The target is an ArnR1-like winged helix-turn-helix domain from a protein found in a marine sediment metagenome. The binder is a helical minibinder of 87 residues.

Target sequence: MLTETERAVLEEIGTKSPQTLAQLKRNLDPNPMVGTETILGGLKRLRSVLEELVAKGLLSSQQDSGAPTKYSITAKGMRELNS

Starting binder sequence: SLEDLSPEDLALLADLALWYGAEYVRQLGGLDPEVEEEIEEEVEEEKEEAEAEAGEGDLQARLIRRIRRIQRRIRRLVRRVRRRLAA

This is the structural model for those sequences.
């Protein structure tokens, strides 16, 4: 079963794919914030959710040399969103 | 601490710190065009300085310097906007 957070992340990537972690952070949490600790905390939480979704086969990740990791929704992920 | 972060995470943090910081200042200034101009100037200055540093020394050290510089630029912008609002 997907948590509310996992479903929200999956839905965002289902709307626009692929996305990097930075793009996802901005899209999912557009409210302005300052302070590196706050931003870093949000990045760590989002990365954890993304890695769990990759482990479940709902997302895939790709990293070209020197580029940020990109996350894409899989066919299984699309089926999960539609269930 | 920043010293514990990988270069990939430092680069992500720098990008987001600039973006979120600029957005914070923009909203604090109520979308005032003068505030927007000041933000654009600071963002461009940051871009120019980062380009001038390219290839100098250790990548991790450069990214930490960029993050700290971004923090200073955002604090400066916040002070200017708050002074404007207090006047």

The site on the target spans a helix carrying Leu21, Ala22, Lys25 and Arg26, a loop from Asp29 to Val34, a helical face from Thr36 to Arg47, and a loop containing Pro68 and Thr69. The binder meets it mainly with its first helix. All structures and outcomes here come from computation, with no experimental measurement.

Each variant is compared with the parent sequence, meaning the best design so far. Mutations are always in the binder.

## Variant 1: positions 12 and 24

The mutations are leucine 12 to asparagine and tyrosine 24 to phenylalanine. Leu12 rests on target Ala22, and Tyr24 on target Pro32 and Val34. Relative to the parent sequence, the pair makes a far better predicted binder, and both are carried forward.

Asn12 hydrogen-bonds to the backbone of target Ala22 and also touches Leu21 and Leu43, while Phe24 keeps the tyrosine's contacts. Elsewhere, binder Glu8 engages target Pro68 and Thr69, and binder Tyr20 leaves target Lys25. The new polar contacts may explain the gain, though neither mutation is tested alone.

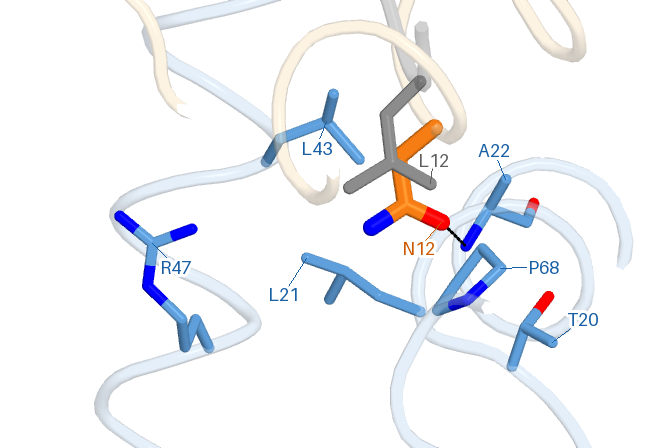
Leucine 12 to asparagine near target Leu21, Ala22 and Leu43, with the old side chain gray, the new one orange and target residues blue. Throughout, dashed lines are the polar contacts of just the one model drawn; the text counts only contacts that most of the models share.

## Variant 2: positions 8 and 17

Glutamate 8 goes to aspartate and alanine 17 to leucine. Glu8 touches target Pro68 and hydrogen-bonds to the side chain and backbone of Thr69, while Ala17 only grazes target Ile39. This variant is predicted to bind more strongly than the parent sequence, and it becomes the new parent.

Asp8 gives up Pro68 but keeps its bonds to Thr69, and Leu17 settles against Ile39. Binder Phe24 loses target Pro32. Either a shorter, less flexible acid or added hydrophobic contact could be responsible.

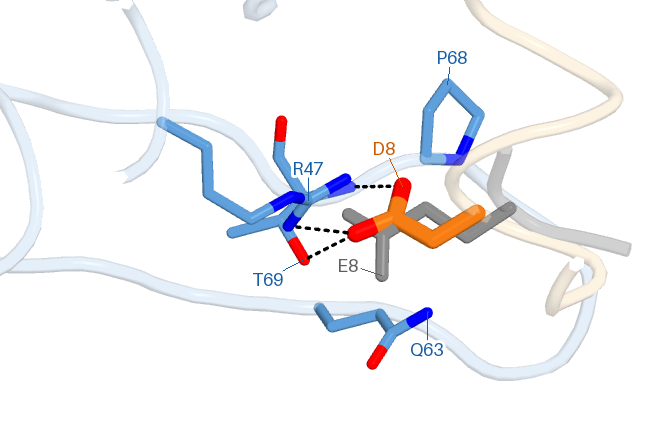
Glutamate 8 to aspartate, with target Arg47, Pro68 and Thr69.

## Variant 3: positions 19 and 20

Here tryptophan 19 goes to tyrosine and tyrosine 20 to glutamine. Trp19 lies on target Arg26 and Pro30. Tyr20 hydrogen-bonds to the backbone of target Asp29 and nestles among Asn31, Pro32, Met33 and Ile39. The variant is predicted to associate far less readily, so the parent stays.

Tyr19 keeps only Arg26. Gln20 bonds to the backbone of Asn31 and Met33 but loses Asp29 and Ile39. New hydrogen bonds apparently cannot make up for the lost aromatic surface.

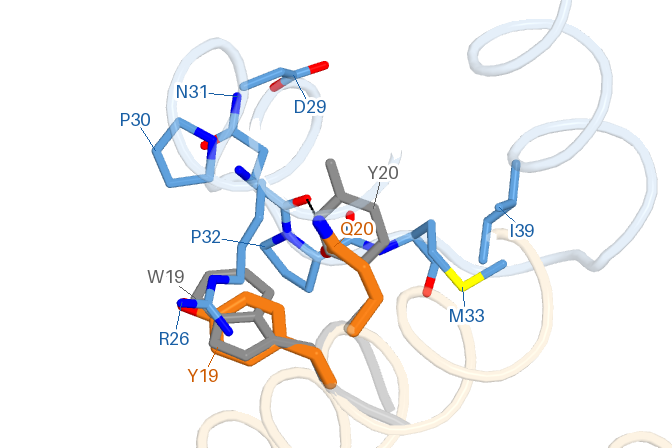
Tryptophan 19 to tyrosine and tyrosine 20 to glutamine, with target Arg26, the Asp29 to Met33 loop and Ile39.

## Variant 4: positions 8 and 20

Aspartate 8, which bonds to target Thr69, goes to tryptophan, and tyrosine 20, which bonds to target Asp29, goes to phenylalanine. Together they make a much poorer predicted binder and are dropped.

The complex cannot be modelled reliably, so new contacts are unknown. Losing polar anchors at both ends of the binding helix is a plausible cause.

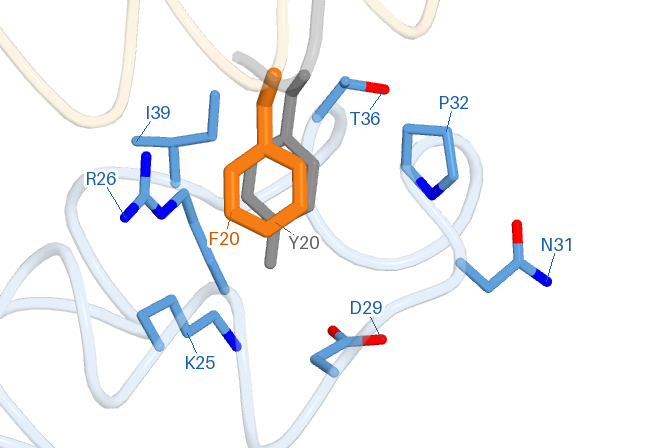
Tyrosine 20 to phenylalanine, with target Asp29, Asn31, Pro32 and Ile39.

## Variant 5: position 16

Leucine 16, which sits among target Ala22, Lys25, Ile39 and Leu43, goes to phenylalanine. Binding is expected to be weaker than with the parent sequence, which is retained.

Phe16 touches Lys25, Arg26 and Ile39 but loses Ala22 and Leu43. Binder Asn12 also loses Leu43, and binder Leu13 loses target Thr36 and Ile39. The ring may be too bulky to let its neighbours sit close.

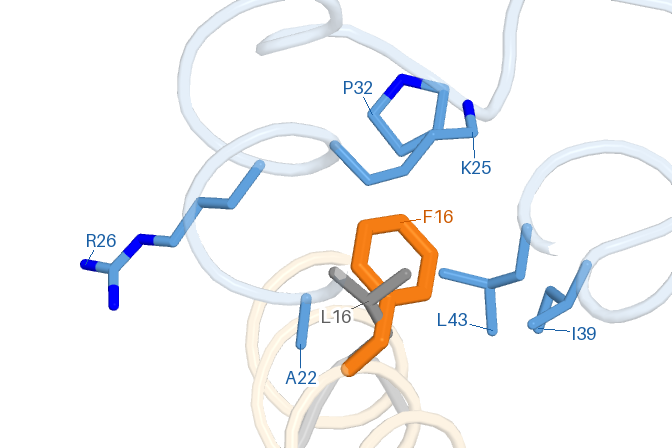
Leucine 16 to phenylalanine, with target Ala22, Lys25, Arg26, Ile39 and Leu43.

## Variant 6: positions 12 and 23

Asparagine 12 goes to leucine and glutamate 23 to isoleucine. Asn12 bonds to the backbone of target Ala22, and Glu23 leans on target Pro32. The modelled variant associates much less readily and is set aside.

No dependable bound structure emerges. Leucine cannot make asparagine's side-chain hydrogen bond, which fits variant 1, but Ile23 may share the blame.

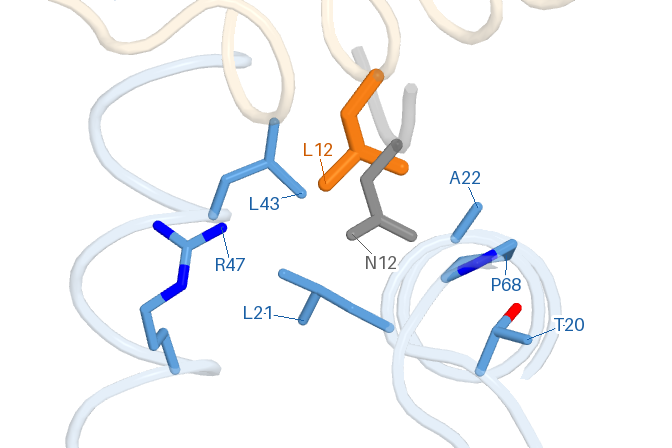
Asparagine 12 to leucine, with target Leu21, Ala22 and Leu43.

## Variant 7: positions 11 and 20

Alanine 11, against target Pro68, goes to valine, and tyrosine 20, in the loop around target Pro32, goes to phenylalanine. The result is a poorer predicted binder, and the parent stands.

Val11 still touches Pro68. Phe20 keeps Pro32, Met33 and Ile39 but loses Asn31 and the bond to Asp29. This points to the missing hydroxyl, although the mutations are not separated.

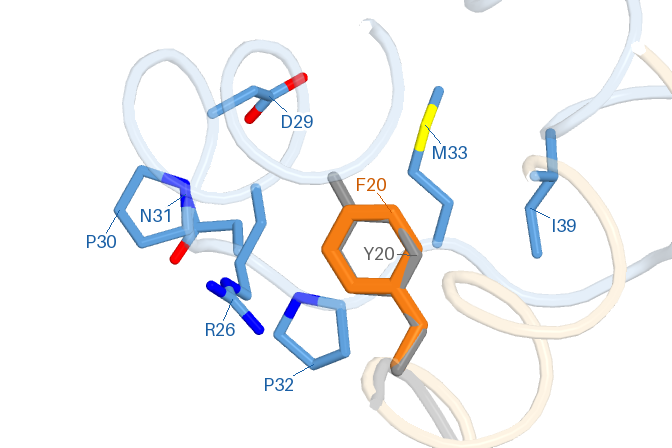
Tyrosine 20 to phenylalanine, with target Asp29, Asn31, Pro32, Met33 and Ile39.

## Variant 8: position 15

Aspartate 15, which only brushes target Ala22, goes to alanine. This variant is expected to bind on par with the parent sequence, which remains in place.

Ala15 is just as peripheral, and binder Leu59 picks up target Gly66. The acid seems to contribute little in this parent.

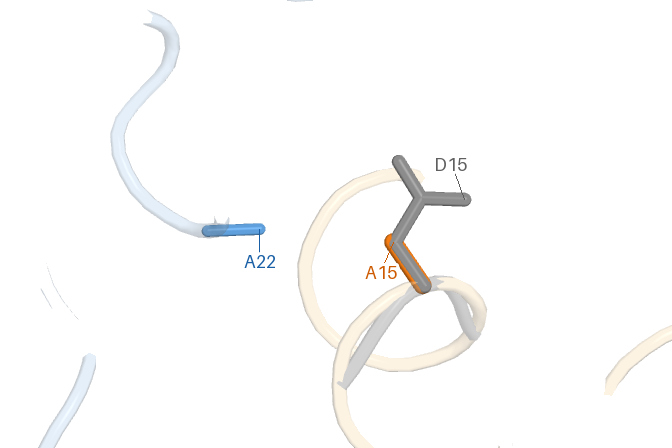
Aspartate 15 to alanine, beside target Ala22.

## Variant 9: position 8

Aspartate 8, hydrogen-bonded to target Thr69, goes to leucine. The variant is predicted to associate far less readily and is not kept.

Leu8 finds no lasting partner. Binder Ala11 loses target Pro68 and binder Asn12 loses its bond to target Ala22, although binder Tyr20 gains one to target Lys25. This lone mutation suggests that Asp8 steadies the whole near end of the helix.

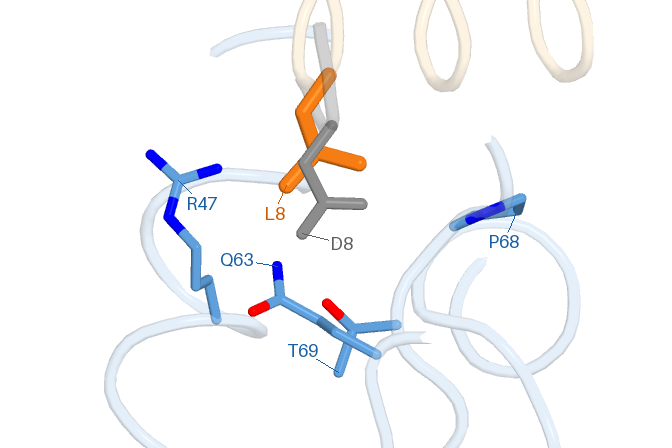
Aspartate 8 to leucine, with target Arg47, Pro68 and Thr69.

## Variant 10: position 15

Aspartate 15, at the fringe of target Ala22, goes to asparagine. Relative to the parent sequence, this makes an equivalent predicted binder, and the parent is unchanged.

Asn15 likewise only skims Ala22. As with alanine, removing the charge appears to cost little.

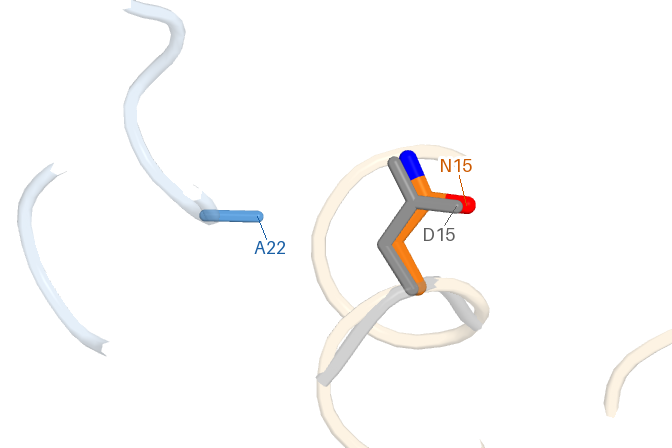
Aspartate 15 to asparagine, beside target Ala22.

## Variant 11: positions 16 and 20

Leucine 16 goes to glutamate and tyrosine 20 to glutamine. Both old residues touch target Ile39, with Leu16 also reaching Ala22, Lys25 and Leu43, and Tyr20 the Asp29 loop. Much weaker binding is expected, and the variant is discarded.

Glu16 retains only Ile39. Gln20 touches Pro32 and Ile39 and bonds to the Met33 backbone, but misses Asp29. A charge beside hydrophobic residues and the loss of the ring could both be costly.

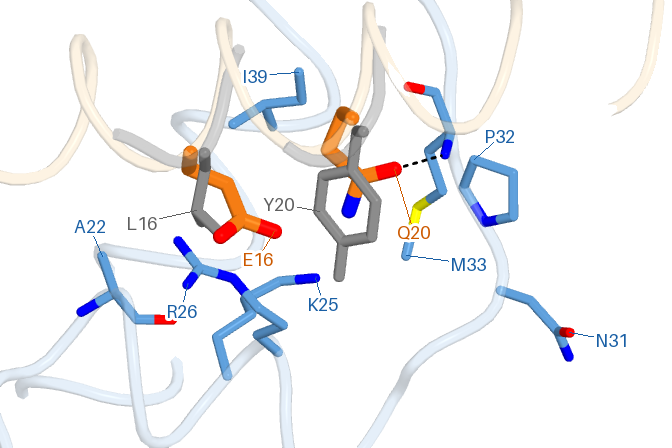
Leucine 16 to glutamate and tyrosine 20 to glutamine, with target Ala22, Lys25, Pro32, Met33 and Ile39.

## Variant 12: positions 8 and 20

Aspartate 8 goes to threonine and tyrosine 20 to methionine, replacing the partners of target Thr69 and Asp29. The variant is computed to associate much less readily, so the parent holds.

Its placement on the target is too uncertain to read contacts from. Threonine lacks the carboxylate and methionine the ring and hydroxyl, so both anchors may be compromised.

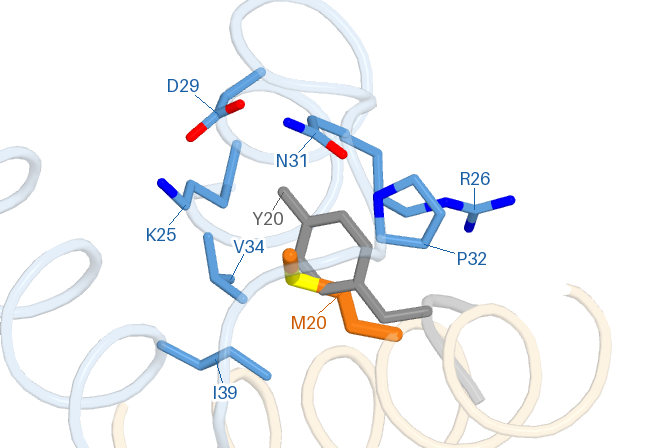
Tyrosine 20 to methionine, with target Asp29, Asn31, Pro32 and Ile39.

## Variant 13: positions 13 and 23

Leucine 13, against target Thr36 and Ile39, goes to methionine, and glutamate 23, against target Pro32, goes to arginine. These make a far poorer predicted binder and are left behind.

Met13 keeps only Thr36. Arg23 shifts to target Pro30 and bonds to its backbone, and binder Tyr20 gains a bond to target Lys25. Looser packing, or added positive charge near Lys25 and Arg26, may hurt, but the contacts do not readily explain so large a drop.

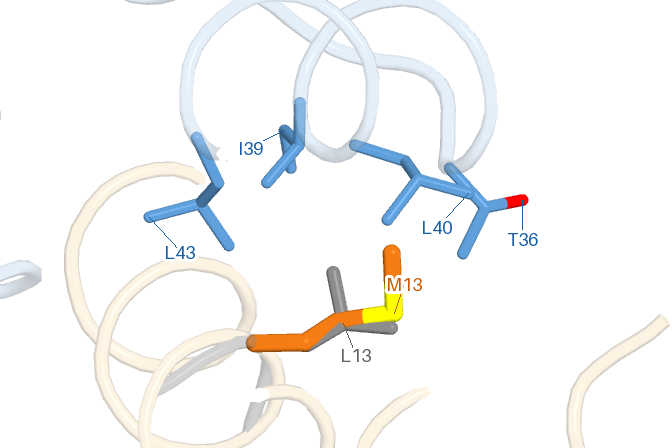
Leucine 13 to methionine, with target Thr36, Ile39, Leu40 and Leu43.

## Variant 14: positions 20 and 59

Tyrosine 20, spanning the target's Asp29 loop and Ile39, goes to valine. Leucine 59, in the third helix and hardly reaching target Gly66, goes to arginine. The variant is predicted to bind far more weakly and is not adopted.

Arg59 meets Gly66, but Val20 touches only Ile39. Binder Leu16, Phe24 and Gln27 lose target Ala22, Val34 and Pro32 respectively. Valine is probably too short to hold the loop.

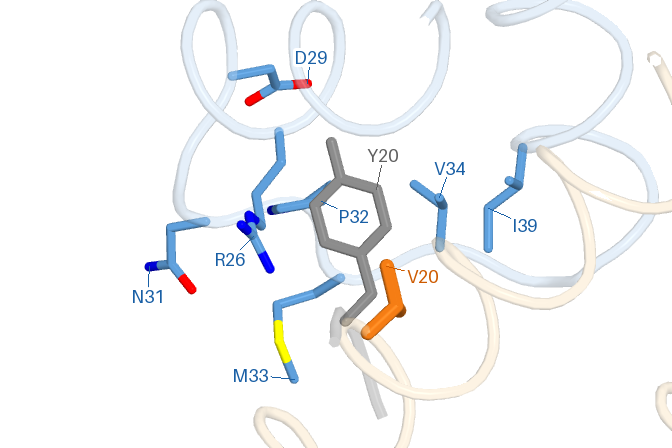
Tyrosine 20 to valine, with target Asp29, Pro32, Val34 and Ile39.

## Variant 15: positions 5 and 11

Leucine 5, on target Leu40, goes to tyrosine, and alanine 11, on target Pro68, goes to isoleucine. The variant is predicted to associate about as readily as the parent sequence, which is kept.

Tyr5 stays on Leu40, and Ile11 adds target Ala67 to Pro68. Both positions seem to have room to spare, supporting the idea that Phe20 drives the loss in variant 7.

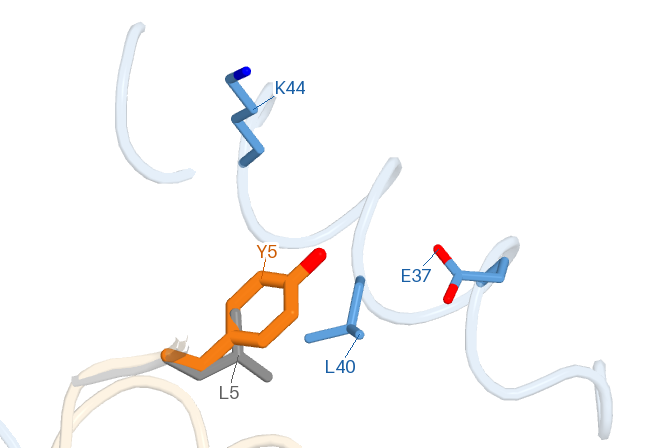
Leucine 5 to tyrosine, with target Glu37, Leu40 and Lys44.

## Variant 16: position 16

Leucine 16, in contact with target Ala22, Lys25, Ile39 and Leu43, goes to serine. Relative to the parent sequence, this makes a better predicted binder, and Ser16 is carried forward.

Serine itself touches the target only lightly, and binder Asn12 loses Leu43. However, binder Tyr20 now bonds to the backbone of target Lys25 and lies against Arg26. A small residue may let the helix seat more closely, consistent with the loss on introducing phenylalanine here.

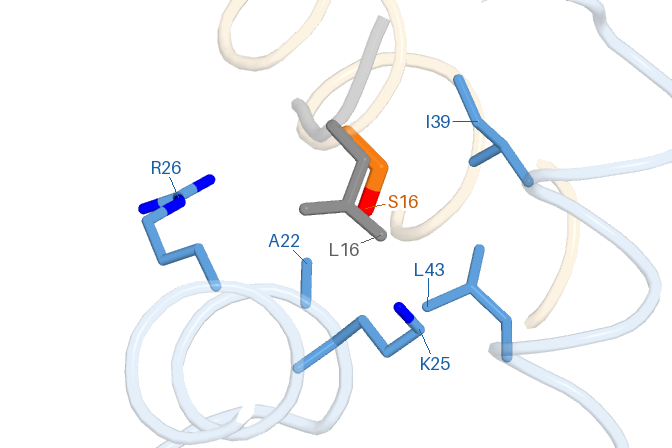
Leucine 16 to serine, with target Ala22, Lys25, Arg26, Ile39 and Leu43.

## Variant 17: positions 8 and 13

Aspartate 8 goes to serine and leucine 13 to glycine. In this parent, Asp8 forms a salt bridge with target Arg47 as well as bonding to Thr69, and Leu13 lies on target Thr36, Leu40 and Leu43. Far weaker binding is expected, and the parent stays.

Both new residues scarcely reach the target. Binder Leu5 loses Leu40, although binder Leu17 gains target Ile39. The loss of charge pairing and hydrophobic packing probably matters, and glycine may also destabilize the helix.

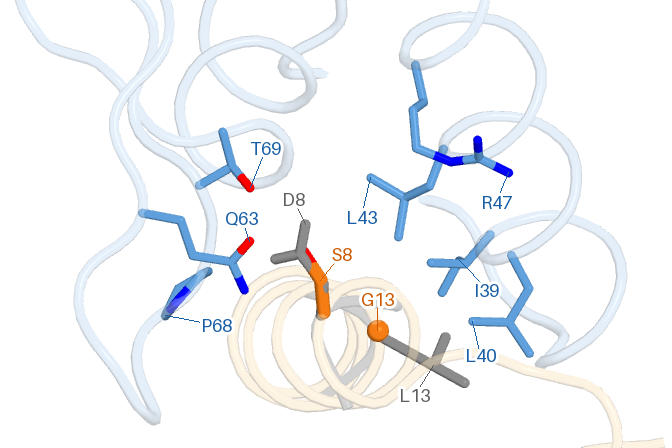
Aspartate 8 to serine and leucine 13 to glycine, with target Leu40, Leu43, Arg47 and Thr69.

## Variant 18: positions 5 and 8

Leucine 5, on target Leu40, goes to methionine, and aspartate 8, paired with target Arg47 and Thr69, goes to histidine. The variant is predicted to associate less readily and does not replace the parent.

Met5 keeps Leu40. His8 preserves the bonds to Thr69 and touches target Pro68, but the salt bridge disappears. The missing negative charge is the likelier cause, though it is not isolated.

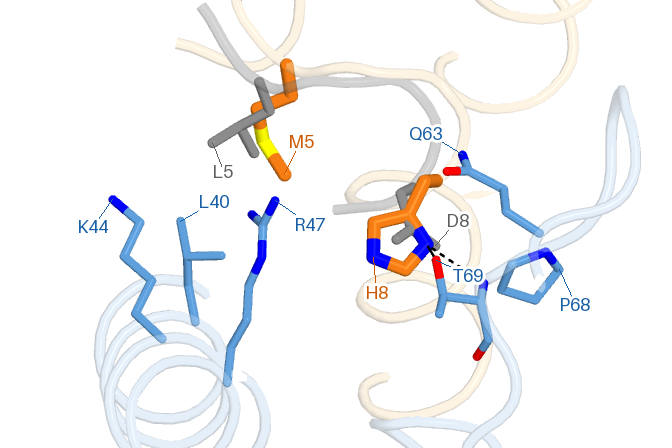
Leucine 5 to methionine and aspartate 8 to histidine, with target Leu40, Arg47, Pro68 and Thr69.

## The resulting design

The best design is variant 16, which differs from the start by Asp8, Asn12, Ser16, Leu17 and Phe24. It is predicted to bind far better than the starting sequence, and its interface is modelled with confidence.

Final binder sequence: SLEDLSPDDLANLADSLLWYGAEFVRQLGGLDPEVEEEIEEEVEEEKEEAEAEAGEGDLQARLIRRIRRIQRRIRRLVRRVRRRLAA

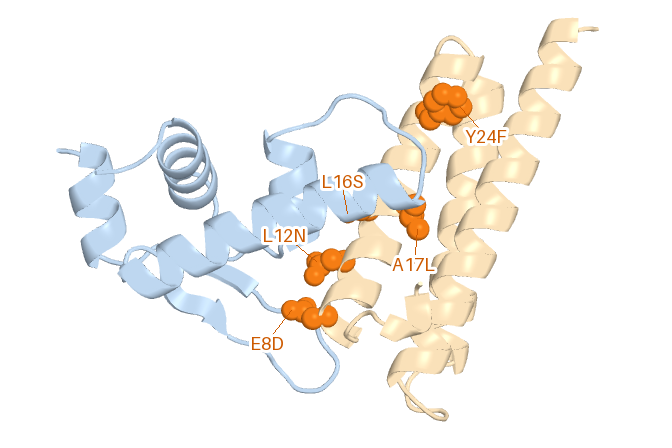
The whole final complex, with the target pale blue, the binder pale orange and side chains that differ from the start as orange spheres.

## What this target wants

The predictions favor a helix anchored at both ends. At one end, binder Asp8 bonds to target Thr69 and joins binder Asp9 in pairing with target Arg47. At the other, binder Tyr20 offers a ring to the loop around target Pro32 and hydrogen bonds to the backbone of Lys25 and Asp29. Every variant replacing Asp8 or Tyr20 fares worse, although Tyr20 is never changed alone.

Between these anchors, the predictions favor asparagine at 12 for the backbone of target Ala22, leucines at 13 and 17 against the target's Thr36 to Leu43 face, and a small serine at 16. Binder Trp19, Glu23 and Phe24 cover target Arg26, Pro30, Pro32 and Val34, though their individual worth is unresolved.

Positions 5 and 11 appear to accept larger side chains. Position 15 also looks tolerant, but it is tested only before Ser16 arrives, and in the final model Asp15 forms a salt bridge with target Arg26. The predictions argue against bulk at 16, against a hydrophobic or otherwise uncharged residue at 8, and against giving up either the ring or the hydroxyl at 20.